The target is the zinc-binding loop region of a homing endonuclease domain-containing protein from Rhodobacterales.

Target sequence: MPQLQFFDFRDNSQQLWDEILATQKDAAQSLAYKLVSEAVRDENGCLLTETTATRKVRFARLQFTAYRFIYCALTETAASSDQVIRHRCHNRRCVNPEHLTIGTKADNKHDDWEYWANGIDRAYLGTVAMHP

The binder is an 83-residue minibinder that starts as: GAASASSADVTAETLRIMKRFFRRRIERIRAAGGSSAAAASSLSYSIRNFARYAGISFSDFRAYVLSDNDDDAEELLRRRRRR

In silico complex, binder last:
């Protein structure tokens, strides 16, 4: 519906994070630091949690993927449901904030194609967090 | 401020990762021309919040974040008191 896109509303994900960042920021950031600190580093610099799949976390009686929670809490970003947190390391279990950037679903699809074609770009991982 | 109960989980590697993360946020603010005092205050608050979690001095951690030397992470952990 192109006509309706001229009035964007904050969606439920953005409203949720607005509330967390306004009233519970210290607790959210403390949980994010705990998750990062508990993770174990692998050979690619990824930080992996104990689970074999993407880690889930609970905060304020709500459930999040750990990497999205960490990104939003530490960067104070109210990400929308249309925004994704990209794994520049291409490992969905990774919670290393240096490997995470926000983007679009199109960016994420491009990331998947790039990985399929070229594998991990370790030189880029060393520089990604320094670029918008 | 109370010391963090979870500080035993923080390693030198954790400190290096968080140092790099915070430095990149500082650089982004500087690159924007220092346009937002609110952004700078929010970042300083987040650095203080991590130091509290890790059980290390805010002033020591802030100095570590601003330094060019990652090797001091082990010294910061040695200064931390454990029970």
């Amino acid at each position: 519906m192109p006509q309706l896109q001229f009035f964007d509303f904050r969606d439920n994900s953005q409203q949720l994070w607005d509330e967390i960042l306004a009233t519970q920021k210290d607790a959210a950031q403390s949980l994010a630091y705990k998750l990062v600190s508990e993770a174990v580093r692998d050979e690619n610099g990824c930080l992996l949690t104990e689970t074999t799949a993407t880690r889930k976390v609970r905060f304020a009686r709500l459930q999040f993927t750990a990497y999205r929670f960490i990104y939003c809490a530490l960067t104070e970003t109210a990400a929308s449901s249309d925004q994704v947190i990209r794994h520049r390391c291409h490992n969905r279990r990774c919670v290393n904030p240096e490997h995470l950037t926000i983007g679009t679903k199109a960016d994420n699809k491009h990331d998947d194609w790039e990985y399929w074609a070229n594998g991990i770009d370790r030189a880029y991982l060393g520089t990604v967090a320094m670029h918008p | 401020g109370a010391a963090s109960a979870s500080s035993a989980d923080v390693t030198a590697e954790t400190l290096r990762i968080m140092k790099r993360f915070f430095r990149r946020r500082i650089e982004r603010i500087r690159a924007a021309g220092g346009s937002s005092a609110a952004a700078a205050s929010s970042l300083s608050y987040s650095i203080r919040n991590f130091a509290r979690y890790a059980g290390i001095s805010f002033s020591d951690f802030r100095a570590y974040v601003l330094s060019d030397n990652d090797d001091d992470a082990e010294e910061l952990l040695r200064r931390r008191r454990r029970r």

The site spans a target helix carrying D26, Q29, Y33 and S37, strand residues R41 and L47, and a patch formed by L74, T75, E76, P97 and E98. The binder meets it mainly with its first two helices. Each mutant is compared with the parent, the best design up to that point. All structures and binding effects come from computation rather than experiment.

## Mutant 1: I17->L/S42->R

In the binder, I17 on helix 1 rests against target L47, and S42 on helix 2 hydrogen-bonds to target E76. Computed binding is essentially unchanged, and the parent stays. The leucine shifts to target E98, while the arginine finds no lasting partner despite its suitable charge. Neither original contact appears indispensable here.

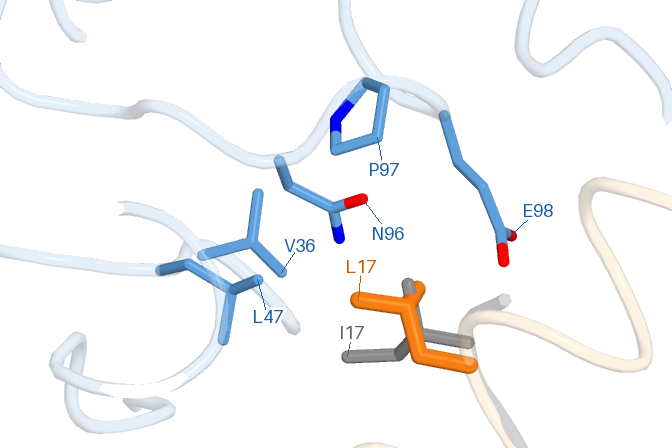
I17->L near target L47, P97 and E98, with the old side chain gray, the new one orange and target residues blue. Dashes in these pictures mark polar contacts in a single prediction; the text counts only contacts that most of the models share.

## Mutant 2: E13->F/I17->T/N49->L

Binder E13, on helix 1, forms a salt bridge with target R41, and I17 touches target L47. N49, on helix 2, contacts target D26 and hydrogen-bonds to Q29. Computed binding goes up, and this mutant becomes the parent. F13 covers target R41, G45 and L47, T17 only grazes N96 to E98, and L49 lies against D26, Q29 and Y33. Broader nonpolar packing plausibly outweighs the lost polar bonds, though the replacements are not tested separately.

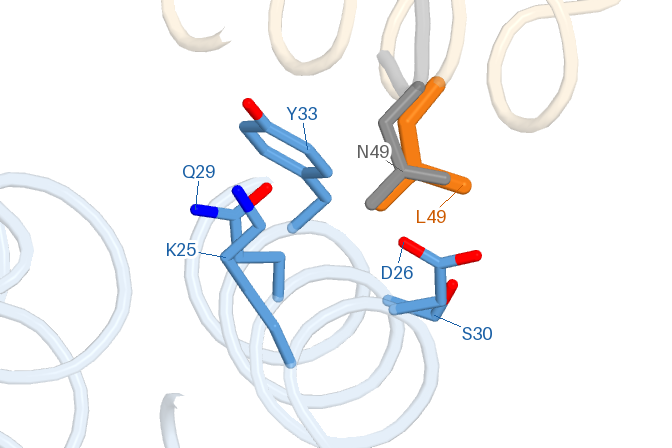
N49->L beside target D26, Q29 and Y33.

## Mutant 3: F22->I/Y45->F

Binder F22, on helix 1, leans on target Y33, while Y45, on helix 2, touches and hydrogen-bonds to target D26. Computed binding goes down sharply, and no reliable complex is predicted. The mutant gives up both an aromatic contact and a hydroxyl, and either loss could matter.

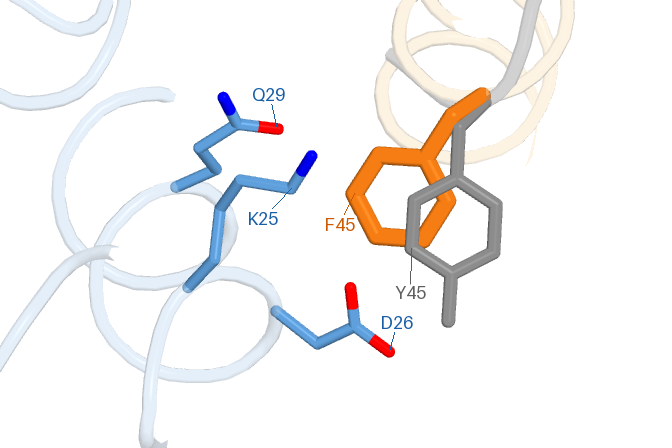
Y45->F laid onto the parent's pose, near target K25, D26 and Q29.

## Mutant 4: I47->M/L49->V

Both positions lie on binder helix 2, where I47 has no persistent target contact and L49 meets target D26, Q29 and Y33. The pair sends computed binding up and is carried forward. M47 also makes no lasting contact, and V49 keeps Q29 and Y33. Elsewhere, binder R52 gains a salt bridge to target D26 and F21 a backbone hydrogen bond to E98, while F22 loses Y33. A small adjustment in how the helices sit may explain the gain.

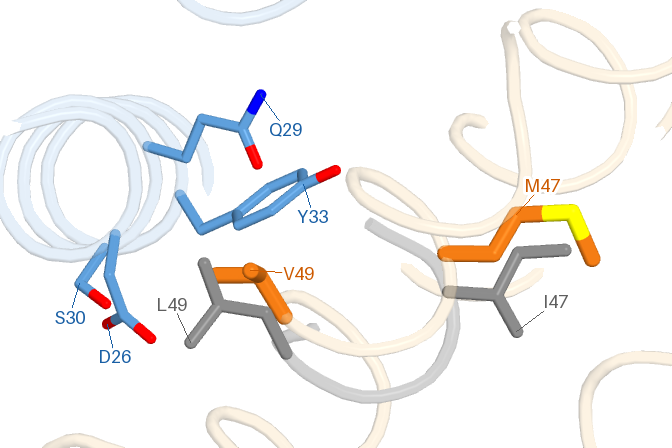
L49->V and I47->M, with target D26, Q29 and Y33.

## Mutant 5: D9->A/F21->R

Binder D9 sits in a loop close to the like-charged target E38. F21, on helix 1, nestles against target L74, T75 and P97. Computed binding goes down steeply, leaving the binder without a dependable placement. Removing a repulsive charge seems an unlikely cause, so suspicion falls on the charged arginine facing a largely nonpolar patch.

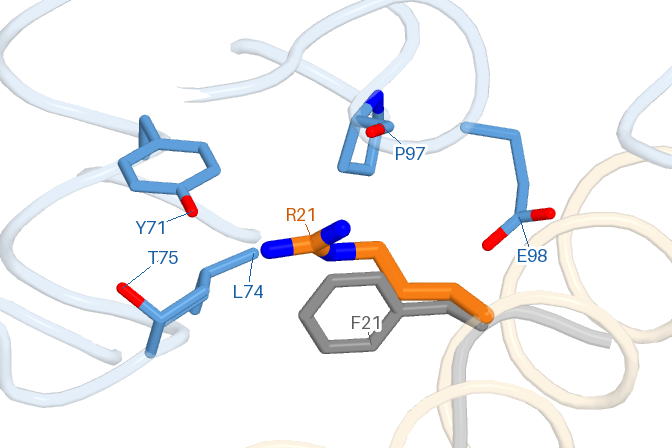
F21->R laid onto the parent's pose, by target L74, T75 and P97.

## Mutant 6: V10->Y/R25->Y/D70->I

Binder loop residue V10 brushes target S37, R25 on helix 1 contacts target T75, and D70 on helix 4 just reaches target H131 and P132. The result is a large step down in computed binding, with no trustworthy pose. The tyrosines may crowd the interface, but these modest contacts do not explain so large a loss.

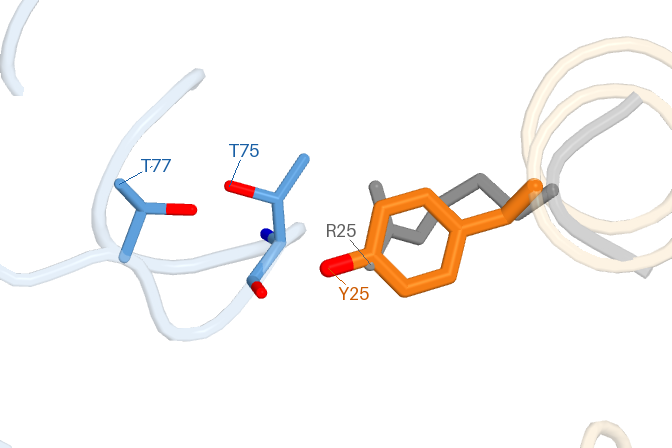
R25->Y laid onto the parent's pose, next to target T75 and T77.

## Mutant 7: T14->L/S46->G/V49->S

Binder T14, on helix 1, skims target S37. S46, on helix 2, hydrogen-bonds to target Q29 and E76, and V49 sits against Q29 and Y33. Computed binding goes far down. L14 makes fuller contact with S37, but G46 retains only a backbone hydrogen bond to Y33, and S49 trades its packing for a hydrogen bond to Q29. The loss probably arises on helix 2, which glycine may also destabilize.

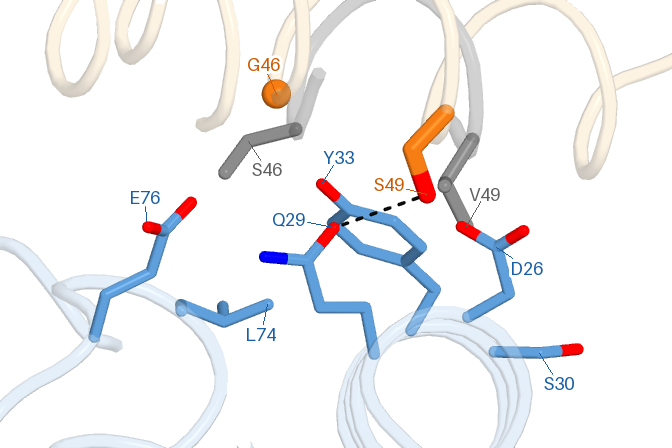
S46->G and V49->S facing target Q29, Y33 and E76.

## Mutant 8: D9->Y/R20->E

Binder D9 lies near target E38. R20, on helix 1, contacts target E98 and H131 and hydrogen-bonds to the backbone of A129 and H131. Computed binding goes down heavily, and the prediction settles on no clear complex. Glutamate cannot donate those bonds and would likely repel E98, although the new tyrosine may contribute too.

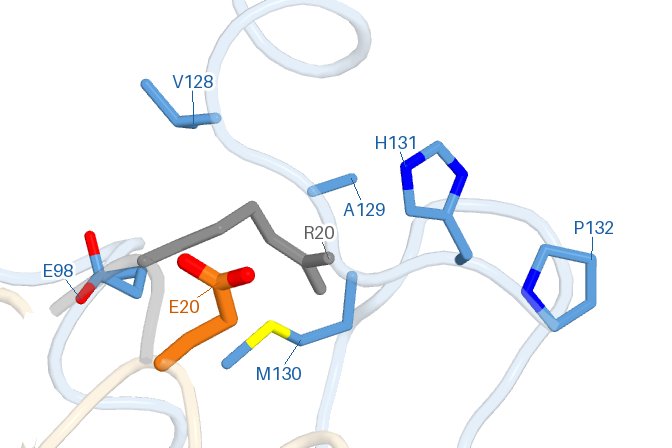
R20->E among target E98, A129 and H131.

## Mutant 9: R25->L/S46->R/V49->L

Binder R25 touches target T75, S46 hydrogen-bonds to target Q29 and E76, and V49 contacts Q29 and Y33. With these replacements computed binding goes up, giving a new parent. R46 lies along Q29, forms a salt bridge with E76 and hydrogen-bonds to the backbone of target L74. L25 only brushes L74, and L49 keeps the valine's partners. Binder S42 and Y45 regain hydrogen bonds to E76 and D26, while R52 loses its salt bridge. The long, positive R46 is the likeliest contributor, though it is not isolated.

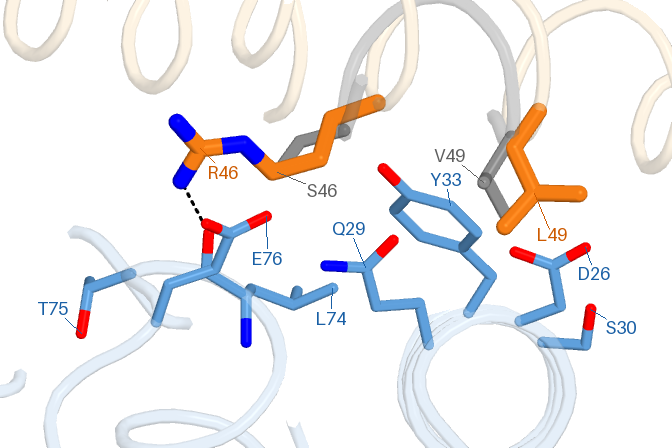
S46->R and V49->L with target Q29, Y33, L74 and E76.

## Mutant 10: R24->E/Y45->F

Binder R24, on helix 1, forms a salt bridge with target E98 while lying near the like-charged target R88. Y45 hydrogen-bonds to target D26. Computed binding goes down by a wide margin, and no credible pose remains. Charge reversal beside E98 is a plausible cause, but Y45->F also appears in mutant 3 and cannot be cleared.

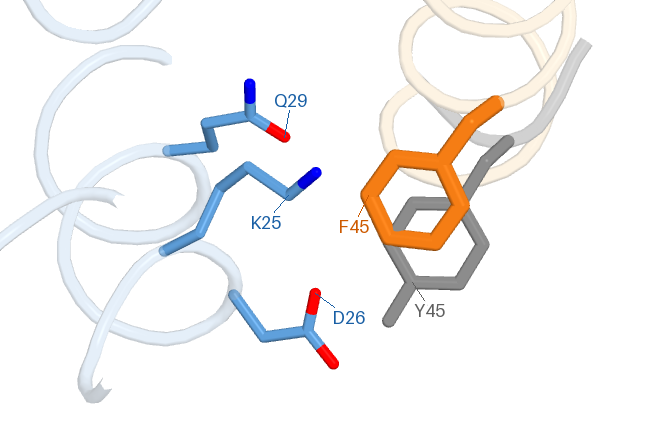
Y45->F alongside target K25, D26 and Q29.

## Mutant 11: D9->E/F13->L/R46->G

Binder D9 grazes target S37, F13 covers target R41, G45, L47 and M130, and R46 engages target Q29, L74 and E76. Here computed binding goes down drastically, with no convincing placement. Shrinking the ring and removing the arginine side chain probably weakens both helices' hold at once.

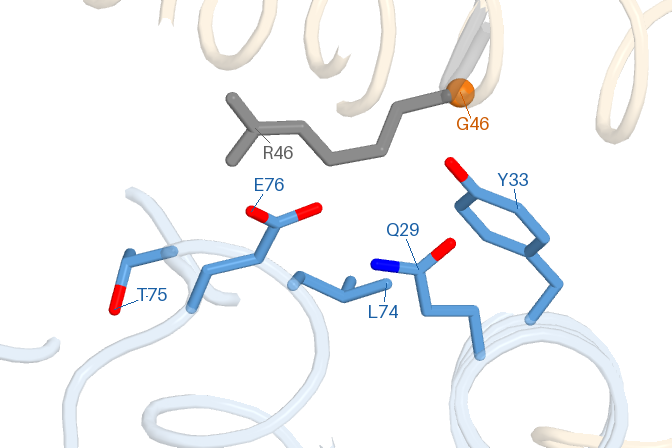
R46->G laid onto the parent's pose, opposite target Q29, L74 and E76.

## Mutant 12: R46->K/L49->F

Binder R46 bonds to target E76 and the L74 backbone, and L49 fits against target Q29 and Y33. Although the replacements preserve charge and nonpolar character, computed binding goes down severely and the pose becomes uncertain. Lysine may not reproduce arginine's spread of hydrogen bonds, or phenylalanine may be too bulky beside Y33.

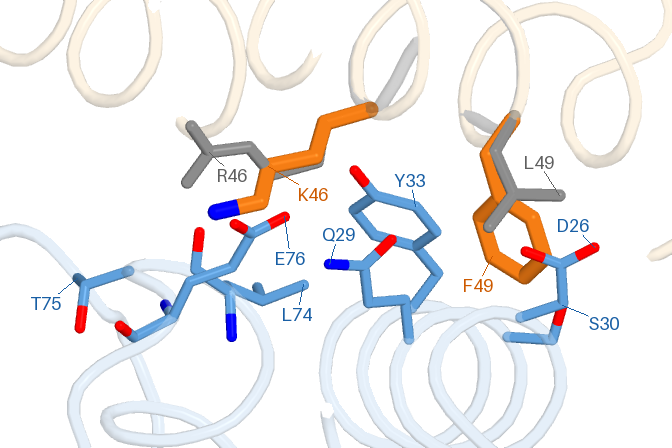
R46->K and L49->F laid onto the parent's pose, near target Q29, Y33 and E76.

## Mutant 13: A8->D/S42->A

Binder A8 lies in a loop with no lasting target contact, and S42 hydrogen-bonds to target E76. Computed binding goes down, though less than for mutant 12. Neither new residue holds a contact. The missing hydroxyl may matter, but mutant 1 loses the same bond without evident cost, so the added aspartate could also be responsible.

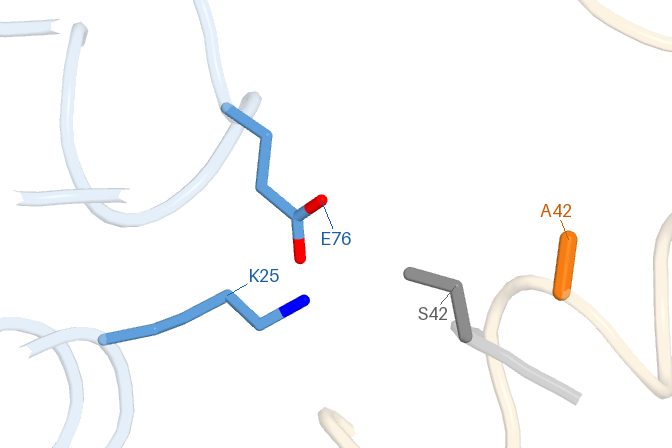
S42->A near target K25 and E76.

## Mutant 14: R20->E/Y45->M/L49->A

Binder R20 lies against target E98, Y45 hydrogen-bonds to target D26, and L49 contacts target Q29 and Y33. A large move down in computed binding follows, without a reliable complex. As in mutant 8, a negative charge would face E98, and alanine probably leaves a gap beside Y33. The methionine's share is unknown.

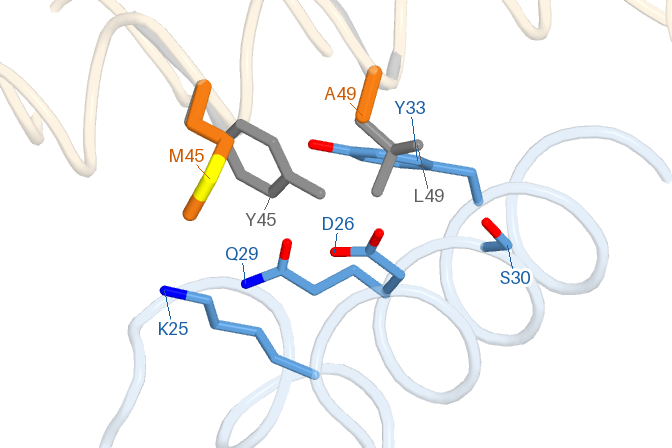
L49->A and Y45->M laid onto the parent's pose, by target D26, Q29 and Y33.

## Mutant 15: Y45->S/Y53->F

Binder Y45 touches and hydrogen-bonds to target D26, while Y53, further along helix 2, rests on target Y33, K34 and S37. Computed binding goes up, and both replacements are kept. S45 has no persistent contact, F53 retains the tyrosine's partners, and binder R24 gains a hydrogen bond to the backbone of target P97. The contacts do not clearly explain the gain. They do suggest that the bond to D26 is dispensable, so its loss alone is a poor explanation for mutants 3, 10 and 14.

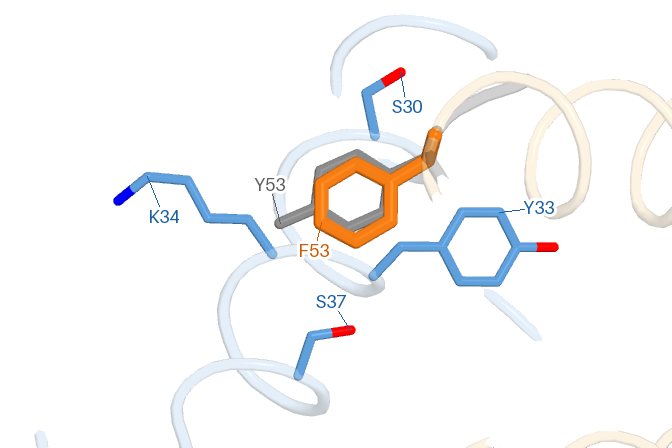
Y53->F against target Y33, K34 and S37.

## Mutant 16: T11->L/S42->A/S67->A

Binder loop residues T11 and S67 make no sustained target contact, whereas S42 hydrogen-bonds to target E76. Computed binding goes down markedly, and no dependable pose emerges. This is another loss involving S42->A, but one missing bond hardly accounts for its size. The loop replacements may disturb the binder's own shape.

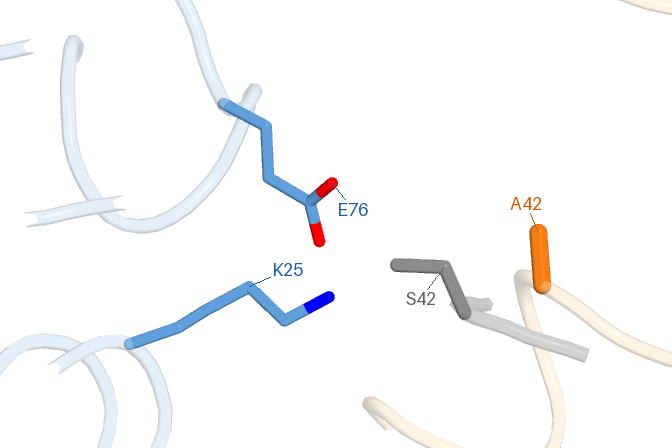
S42->A with target K25 and E76.

## Mutant 17: A5->G/T14->L

Binder loop residue A5 has no regular target partner, and T14 lightly touches target V36 and S37. Computed binding holds about level, so the parent is retained. G5 makes no lasting contact, L14 settles against S37, and binder F22 loses target Y33. That leucine is tolerated here supports the inference that mutant 7 suffers from its helix 2 replacements.

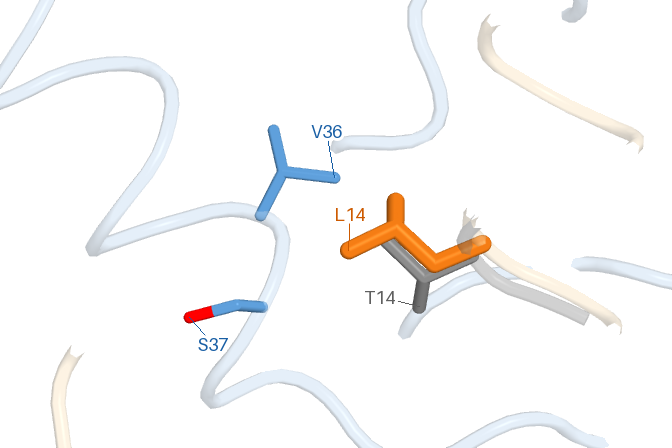
T14->L beside target V36 and S37.

## The resulting design and the target's preferences

The best design is mutant 15, which carries E13->F/I17->T/R25->L/Y45->S/S46->R/I47->M/N49->L/Y53->F relative to the start. Its computed binding is far above that of the starting design, and its interface is predicted with confidence.

Final sequence: GAASASSADVTAFTLRTMKRFFRRLIERIRAAGGSSAAAASSLSSRMRLFARFAGISFSDFRAYVLSDNDDDAEELLRRRRRR

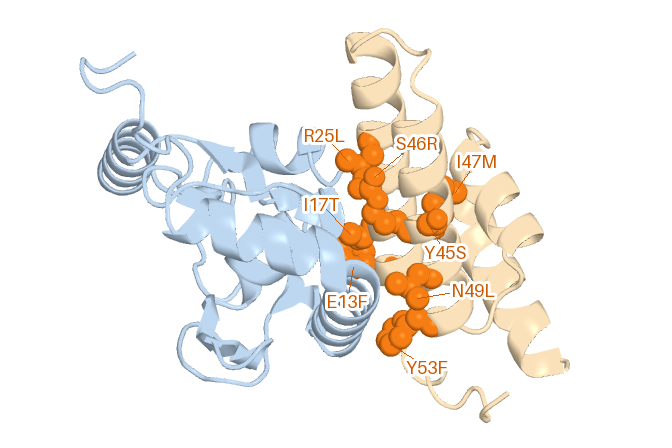
The whole final complex, with the target pale blue, the binder pale orange and side chains that differ from the start as orange spheres.

The predictions favor nonpolar side chains over the target's exposed hydrophobic surfaces. Binder F13 covers target R41, G45 and L47, and binder F21 occupies the patch at L74, T75 and P97. Target Y33 is surrounded by binder M18, F22, L49, F50 and F53. Position 49 suits leucine or valine, and position 53 appears to need no hydroxyl on its ring.

Opposite the acidic residues, the predictions favor arginine: binder R46 at target E76, and binder R20 and R24 at target E98. Serine at binder position 42 adds a hydrogen bond to E76 and is preferable to alanine in the mutants tried. Position 45 can be a small polar residue with no bond to target D26.

The predictions disfavor glutamate at binder positions 20 and 24, arginine at 21, glycine or lysine at 46, and serine, alanine or phenylalanine at 49. Mutants that shrink F13 or F22 also fare poorly. Every mutant combines several replacements, so these preferences are inferred from combinations rather than established one position at a time.